Scientist: The target is acyl carrier protein, which carries growing fatty acid chains between enzymes.
Target sequence: MSDIADRVKNIVVEHLGVDADKVVEGASFIDDLGADSLDTVELVMAFEEEFGVEIPDDAAEKILTVKDAVSFLEESAS
The binder is a nanobody of 126 residues.
Starting nanobody sequence: QVQLVESGGGLVQAGGSLRLSCAVSGRTEDIKRMGWFRQAPGKEREFVATILVYYDRILYADSVKGRFTISRDTAKNMVFLQMNSLKIEDTALYYCAVKLYGPYYEGPPGYGYYYWGQGTQVTVSS

Co-folded model of the target and the binder:
Amino acid sequence: MSDIADRVKNIVVEHLGVDADKVVEGASFIDDLGADSLDTVELVMAFEEEFGVEIPDDAAEKILTVKDAVSFLEESAS
Amino acid sequence: QVQLVESGGGLVQAGGSLRLSCAVSGRTEDIKRMGWFRQAPGKEREFVATILVYYDRILYADSVKGRFTISRDTAKNMVFLQMNSLKIEDTALYYCAVKLYGPYYEGPPGYGYYYWGQGTQVTVSS
Repeated sequence: MSDIADRVKNIVVEHLGVDADKVVEGASFIDDLGADSLDTVELVMAFEEEFGVEIPDDAAEKILTVKDAVSFLEESAS
Repeated sequence: QVQLVESGGGLVQAGGSLRLSCAVSGRTEDIKRMGWFRQAPGKEREFVATILVYYDRILYADSVKGRFTISRDTAKNMVFLQMNSLKIEDTALYYCAVKLYGPYYEGPPGYGYYYWGQGTQVTVSS
């Protein structure tokens, strides 16, 4: 598991209050992890802060799973 | 625990205004979000407005943007919802809600946890 994947997992656990073993790559924030729409907005802000990146609204709309978040952040890290 | 008491609901004509108040007490040092939700008869509870405390940002539902204003008085632990240009569609039970961060919170595991008030009825007549 990548360093980015570990950091994403930790943020998700903290913000959604879910068991770490449920935060698997394919997990949907809303359908699998119980996030509401406000949770997804705050998750994006937490990712921006943690990784020092900007996530445009149109990109944020496509971040629906843990894998989506990790993939975006791996591509954006520089 | 967090306790929430709403006030300010009532009957108002379309186009009118109301101001809702919410007194927040108890453990308030770990507040992540504070805001307002509403539920019309036969509908799901829906988001209206929230303050993201850490980020100092405000979010509104599209249906109320430009008409409603959320604010807070940090010294008094109060949150307010100024509702202008009210429409019949705004008729609902309005709930004050608070969500806490996990690190300072000892609660059940799983999904995020909101504390809810009892709600205050807003009825908009033609």
How does it sit before anything changes?

Colleague: Its first two CDR loops cover an acidic, partly greasy stretch of target helix. In CDR1, the binder's K32 forms a salt bridge with the target's E42 and an H-bond to the backbone of H15, while R33 forms salt bridges with D39 and E42 and an H-bond to the backbone of L38. In CDR2, binder residues T50, L52, Y54, Y55, R57 and L59 lie over the target's L38, V41, E42, M45, A46 and E49. Framework F47 touches L38, and K99 in CDR3 pairs with D39. The structures are computed, and so are the binding effects: plausible, but predictions, not measurements.

Scientist: Start in CDR3, with Y101→L. This tyrosine only grazes the target's H15. What does leucine do there?

Colleague: Y101→L is disfavored by the calculation, so the starting design stays the reference. The model can't place L101 reliably, so its new contacts can't be read. Leucine lacks tyrosine's aromatic ring and hydroxyl, which may be what this spot misses.

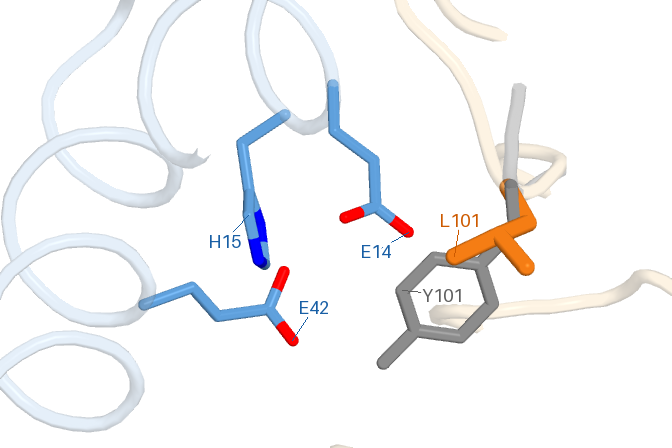
Close-up of Y101→L, with the old side chain in gray, the new one in orange and the target's E14, H15 and E42 in blue. Dashes in these pictures mark polar contacts in a single prediction; some don't hold up in repeat predictions, and the text doesn't count them.

Scientist: Next is L59→N in CDR2, where the binder's leucine rests against the target's V41.

Colleague: L59→N is strongly disfavored by the calculation, and the reference is unchanged. L59 gives V41 a greasy partner; N59 has no dependable position in the model. The likely reason is polarity: asparagine's amide is a poor match for a valine.

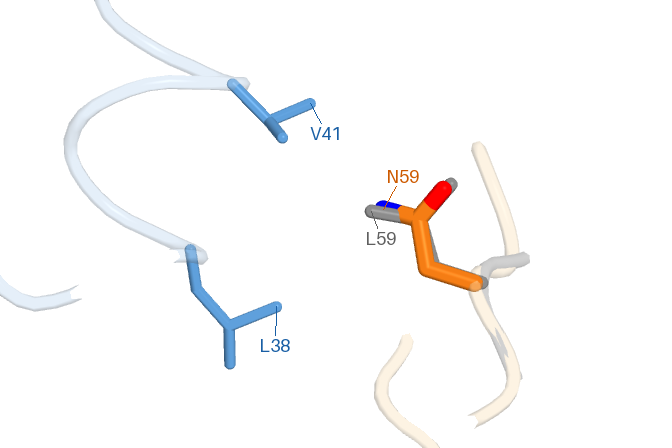
Close-up of L59→N, with the target's L38 and V41.

Scientist: And R33→G in CDR1? That removes the whole side chain facing L38, D39 and E42.

Colleague: The calculation disfavors R33→G, and the arginine stays. The reference has two salt bridges and an H-bond here, none of which glycine's missing side chain can make. Losing that charge beside two target acids probably explains the drop, though G33 itself is not confidently placed.

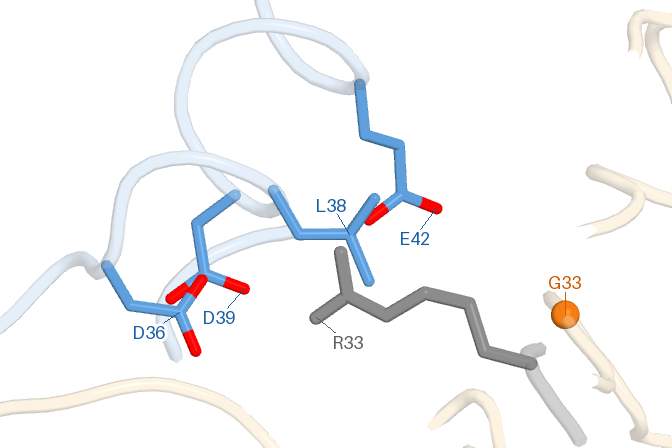
Close-up of R33→G, with the target's D36, L38, D39 and E42.

Scientist: Back to CDR3 for Y111→H. In the reference, Y111 has no lasting contact with the target.

Colleague: Y111→H is neutral in the calculation, so it isn't carried forward. H111 makes only a glancing contact with the target's L16. With so little at stake before or after, a flat result is unsurprising.

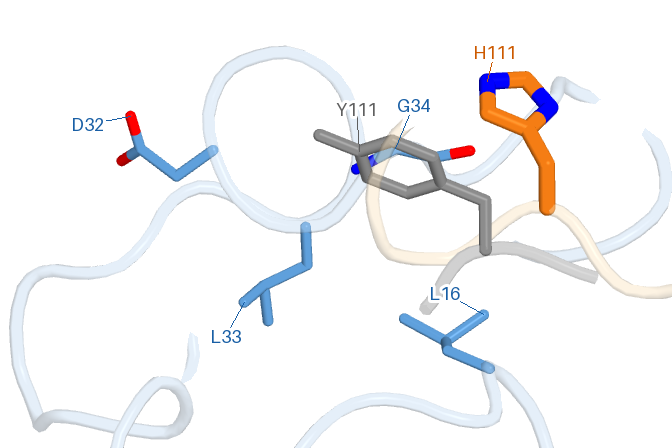
Close-up of Y111→H, with the target's L16, D32, L33 and G34.

Scientist: Its neighbor, then: G110→D, which puts a negative charge in CDR3.

Colleague: That mutation is also neutral by the calculation, and the reference holds. Neither G110 nor D110 keeps a steady contact with the target. The binder's Y55 does pick up contact with the target's E42, but without a visible gain. An acid is probably tolerated here because it sits clear of the target's own acids.

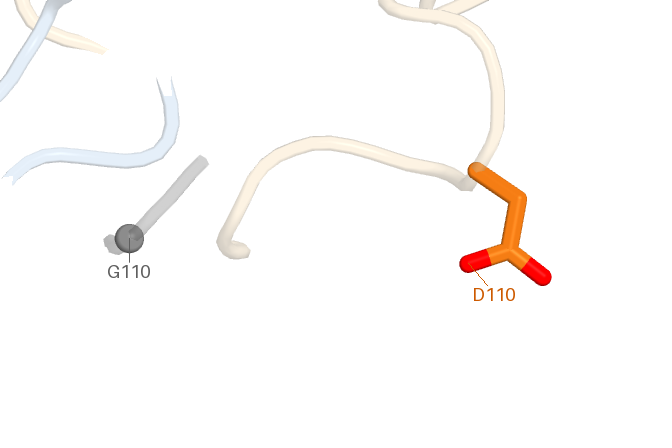
Close-up of G110→D, where no target residue is close enough to be drawn.

Scientist: Suppose position 111 loses its side chain altogether, as Y111→G.

Colleague: Y111→G comes out level with the reference, which doesn't change. G111 just brushes the target's L16, much as H111 does. In this pose the tyrosine side chain seems to contribute little.

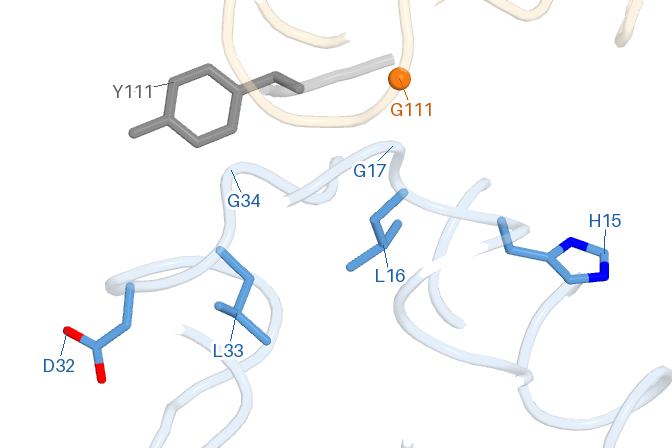
Close-up of Y111→G, with the target's H15, L16, G17, D32, L33 and G34.

Scientist: What about Y114→N, later in CDR3? Y114 lightly touches the target's D36 and L38.

Colleague: Y114→N is disfavored by the calculation and goes no further. N114 has no trustworthy placement. Asparagine is smaller and has no ring, so it probably can't cover L38 as tyrosine does.

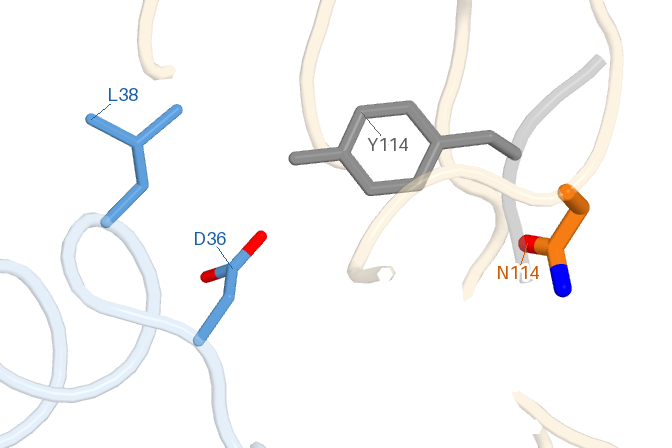
Close-up of Y114→N, with the target's D36 and L38.

Scientist: Now a variant with three mutations together: T50→W and Y54→D in CDR2, plus G110→A in CDR3.

Colleague: Together they are disfavored by the calculation, and the reference stands. T50 had contacted the target's L38, and Y54 had contacted and H-bonded E49; none of the three new residues is placed with confidence. D54 would bring a negative charge toward the acidic E49, a plausible cost, but the variant can't say which mutation does the harm.

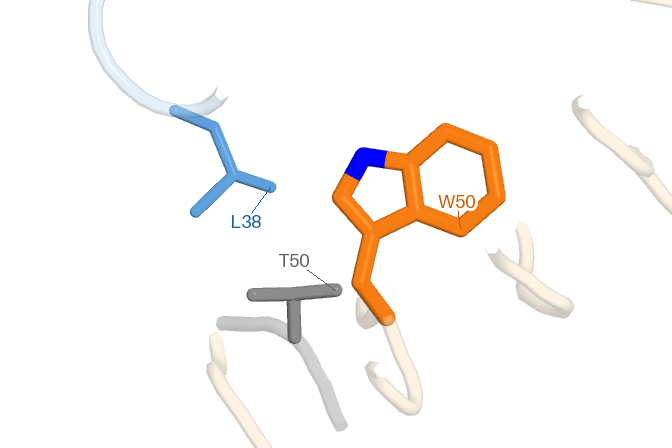
Close-up of T50→W, with the target's L38.

Scientist: Position 33 again, this time R33→S. Serine is small but can still H-bond.

Colleague: R33→S is disfavored by the calculation, as glycine is, so arginine remains. Serine is polar but uncharged, and it can't replace the salt bridges to the target's D39 and E42. S33 isn't reliably placed either.

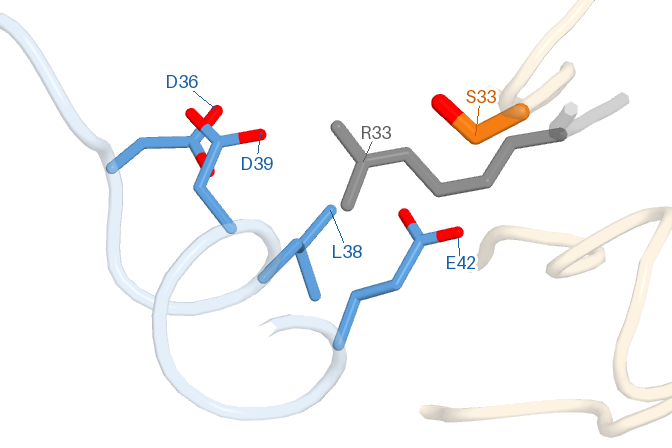
Close-up of R33→S, with the target's D36, L38, D39 and E42.

Scientist: Then Y55→F in CDR2. That gives up a hydroxyl that H-bonds to the backbone of the target's A46.

Colleague: Y55→F is favored by the calculation and becomes the new reference. The H-bond goes, but F55 now packs against H15, E42, M45 and A46, where Y55 packed only on M45. A purely greasy ring probably suits M45 and A46 better.

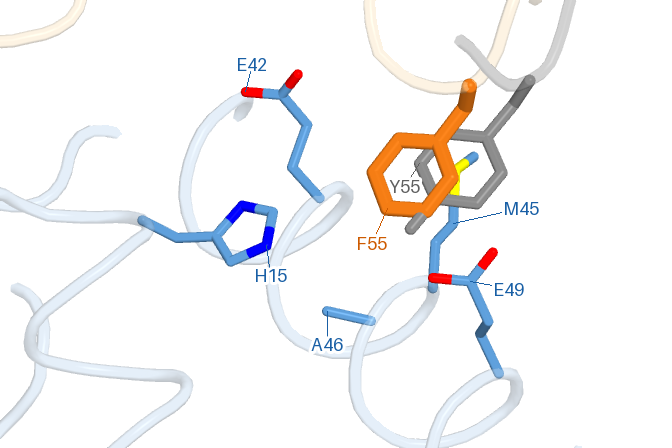
Close-up of Y55→F, with the target's H15, E42, M45, A46 and E49.

Scientist: With F55 in place, how does Y54→K do next door?

Colleague: Y54→K is neutral by the calculation, so Y54 stays. K54 lies only loosely near the target's H15 and E49, though the binder's K32 gains contact with H15. A positive charge should suit this acidic area, but here it forms no salt bridge, which may be why nothing improves.

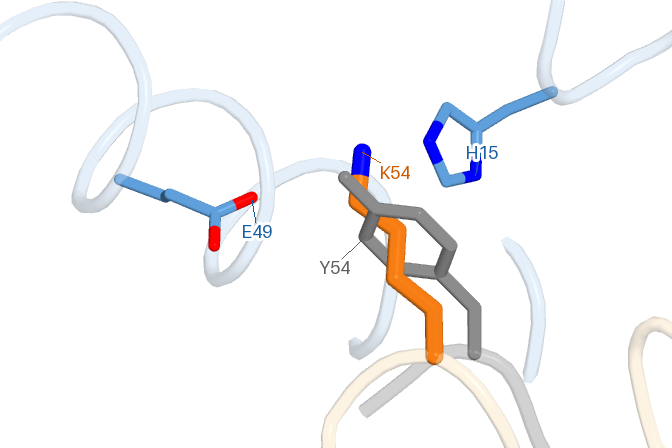
Close-up of Y54→K, with the target's H15 and E49.

Scientist: Y104→L in CDR3? Y104 now packs on the target's V18.

Colleague: The calculation sees no real difference for Y104→L, and the reference is kept. L104 loses the V18 contact without a penalty, so that contact probably carries little weight.

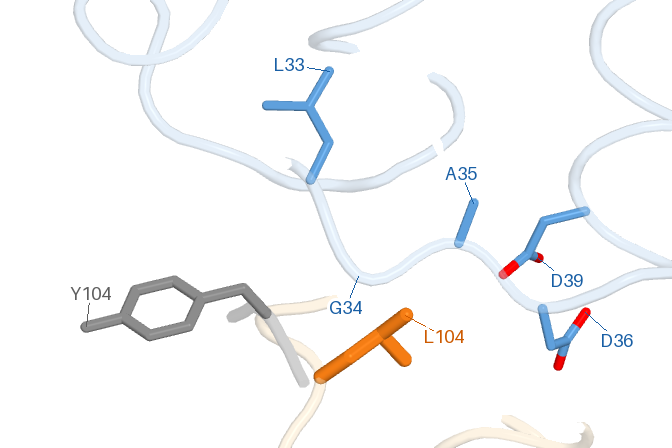
Close-up of Y104→L, with the target's L33, G34, A35, D36 and D39.

Scientist: Another triple: F55→Y, which restores the earlier tyrosine, with Y104→R and Y105→R.

Colleague: This variant is disfavored by the calculation, and F55 stays in the reference. Y55 regains its H-bond to the backbone of A46 but gives up H15 and E42. R104 has no steady contact, and R105 trades a light touch on the target's G34 for one on V13. The smaller contact at 55 fits the result, but the arginines may contribute too.

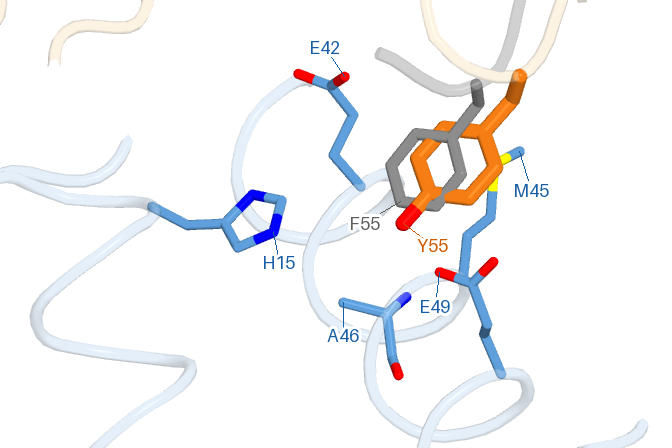
Close-up of F55→Y, with the target's H15, E42, M45, A46 and E49.

Scientist: Next, R33→E, L52→M and G102→S together. In the current pose, R33 pairs with D36, D39 and E42.

Colleague: The combination is strongly disfavored by the calculation and isn't adopted. None of the new residues is placed with confidence. E33 would set a negative charge among three target acids, so repulsion is a likely contributor, but the other two mutations can't be cleared.

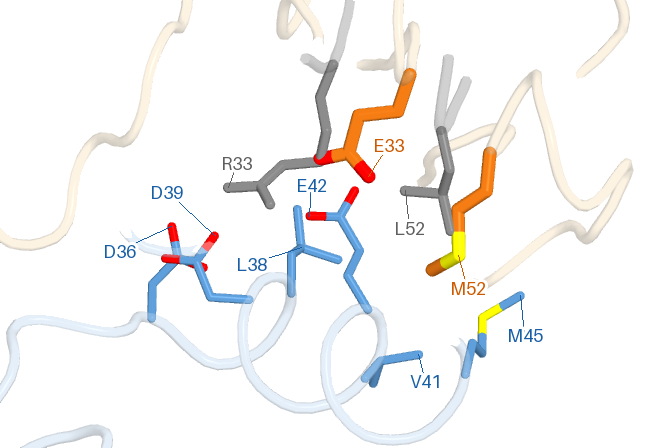
Close-up of R33→E and L52→M, with the target's D36, L38, D39, V41, E42 and M45.

Scientist: And R33→H, L52→F and P103→V as a set?

Colleague: That set is favored by the calculation and becomes the reference. H33 gives up arginine's salt bridges but still packs on the target's L38 and D39. F52 reaches L38 and V41 as well as E42 and M45, while position 103 has no steady contact either way. Elsewhere, F55 adds E49, Y101 H-bonds E42 and Y114 H-bonds D36. The larger greasy surface of F52 may help, but the credit belongs to the set.

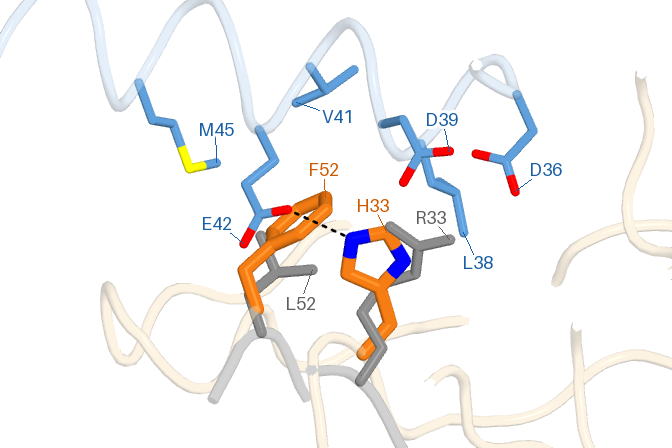
Close-up of R33→H and L52→F, with the target's D36, L38, D39, V41, E42 and M45.

Scientist: In this new pose Y111 does engage the target, packing on D36 and L38 and H-bonding S37. What happens with Y111→I?

Colleague: Y111→I is neutral by the calculation, so the tyrosine stays. I111 loses all of those contacts, and they don't explain why the loss costs nothing.

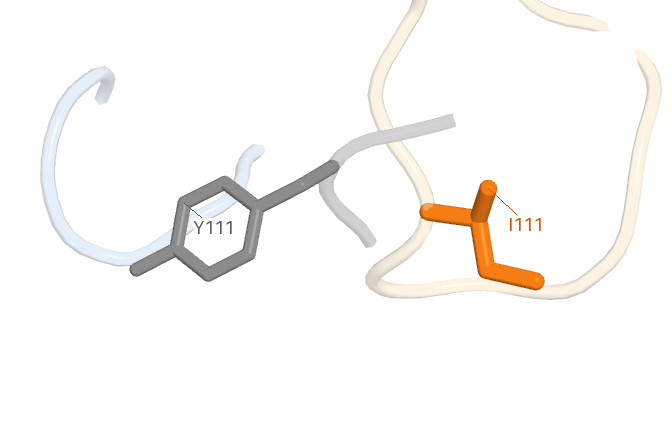
Close-up of Y111→I, where no target residue is close enough to be drawn.

Scientist: Y104→F, then, which keeps the ring and drops the hydroxyl.

Colleague: No clear change by the calculation, and the reference is retained. F104 keeps the target's V18 and adds L33. Extra greasy contact at this spot seems to matter little, in line with Y104→L.

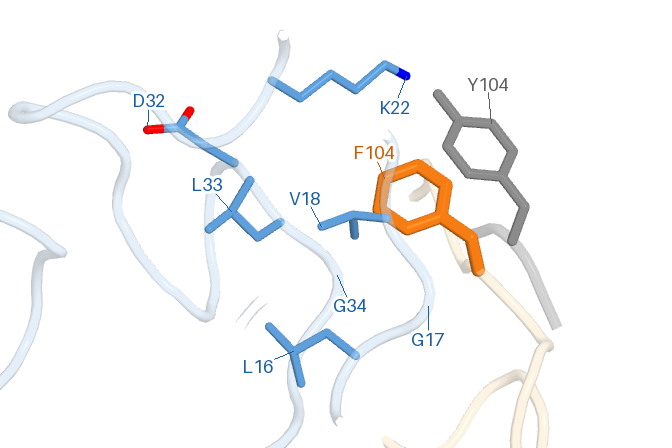
Close-up of Y104→F, with the target's L16, G17, V18, K22, D32, L33 and G34.

Scientist: Y54→K again, now on the reference with H33 and F52?

Colleague: This time Y54→K is favored by the calculation, and it is carried forward. Y54 only skims E42 and E49 here, whereas K54 forms a salt bridge with the target's E14 and packs on H15. Opposite charges meeting is the likely gain, and that pairing was absent in the earlier background.

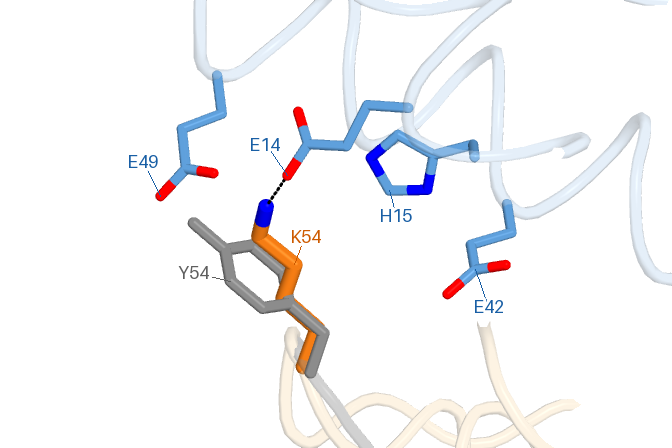
Close-up of Y54→K, with the target's E14, H15, E42 and E49.

Scientist: Would a larger ring help at 55, as F55→W?

Colleague: F55→W is disfavored by the calculation, so phenylalanine stays. W55 keeps E42, M45, A46 and E49 but loses H15. The salt bridge from K54 to E14 and the H-bond from Y111 to S37 also vanish. Tryptophan is probably too bulky to fit without disturbing its surroundings.

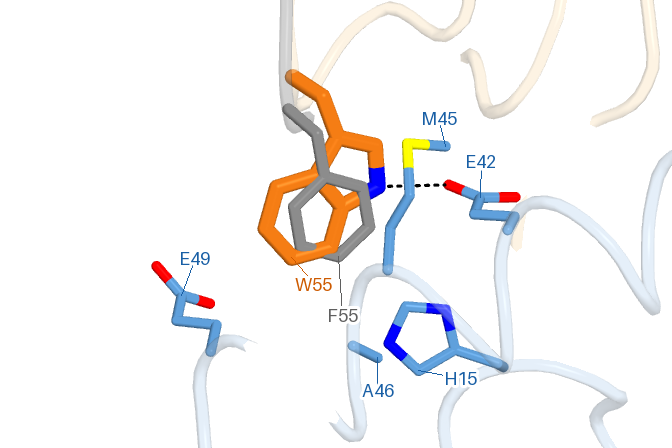
Close-up of F55→W, with the target's H15, E42, M45, A46 and E49.

Scientist: So which design ends up best?

Colleague: The one carrying R33→H, L52→F, Y54→K, Y55→F and P103→V. The calculation strongly favors it over the start, with moderate confidence in the modelled interface.
Final nanobody sequence: QVQLVESGGGLVQAGGSLRLSCAVSGRTEDIKHMGWFRQAPGKEREFVATIFVKFDRILYADSVKGRFTISRDTAKNMVFLQMNSLKIEDTALYYCAVKLYGVYYEGPPGYGYYYWGQGTQVTVSS

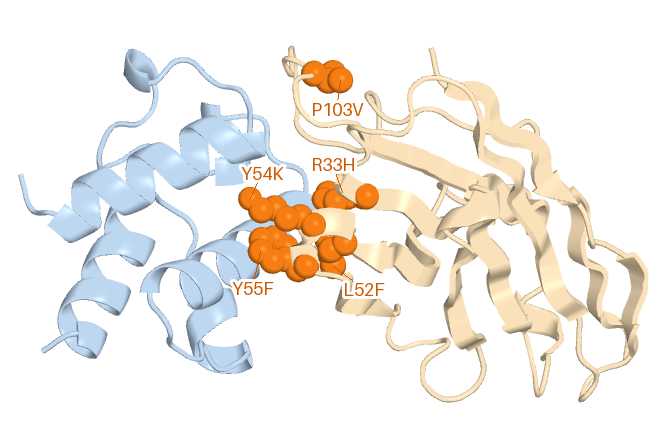
The whole final complex, with the target in pale blue, the binder in pale orange and the side chains that differ from the start as orange spheres.

Scientist: What does this target want from a binder, then?

Colleague: The predictions favor greasy CDR2 side chains over the target's L38, V41, M45 and A46, ringed by positive charge for its acids. At 55, phenylalanine does better than tryptophan, and probably better than tyrosine. L59 should stay greasy, since asparagine is costly against V41. F52 looks useful, though it was only tested within a set.

For charge, K32 and K99 pair with target acids in the final model, though neither was varied. Lysine at 54 pays off when it reaches E14, which depends on the surrounding residues. Position 33 accepts arginine, or histidine as part of the favored set; glycine and serine are too little, and glutamate is a poor bet among D36, D39 and E42.

In CDR3, keep Y101 and Y114, whose tested replacements are disfavored. Positions 104 and 111 tolerate several single changes, and 110 tolerates aspartate, so they are less promising places to seek gains. Above all, avoid polar side chains against the greasy patch and negative ones facing the acids.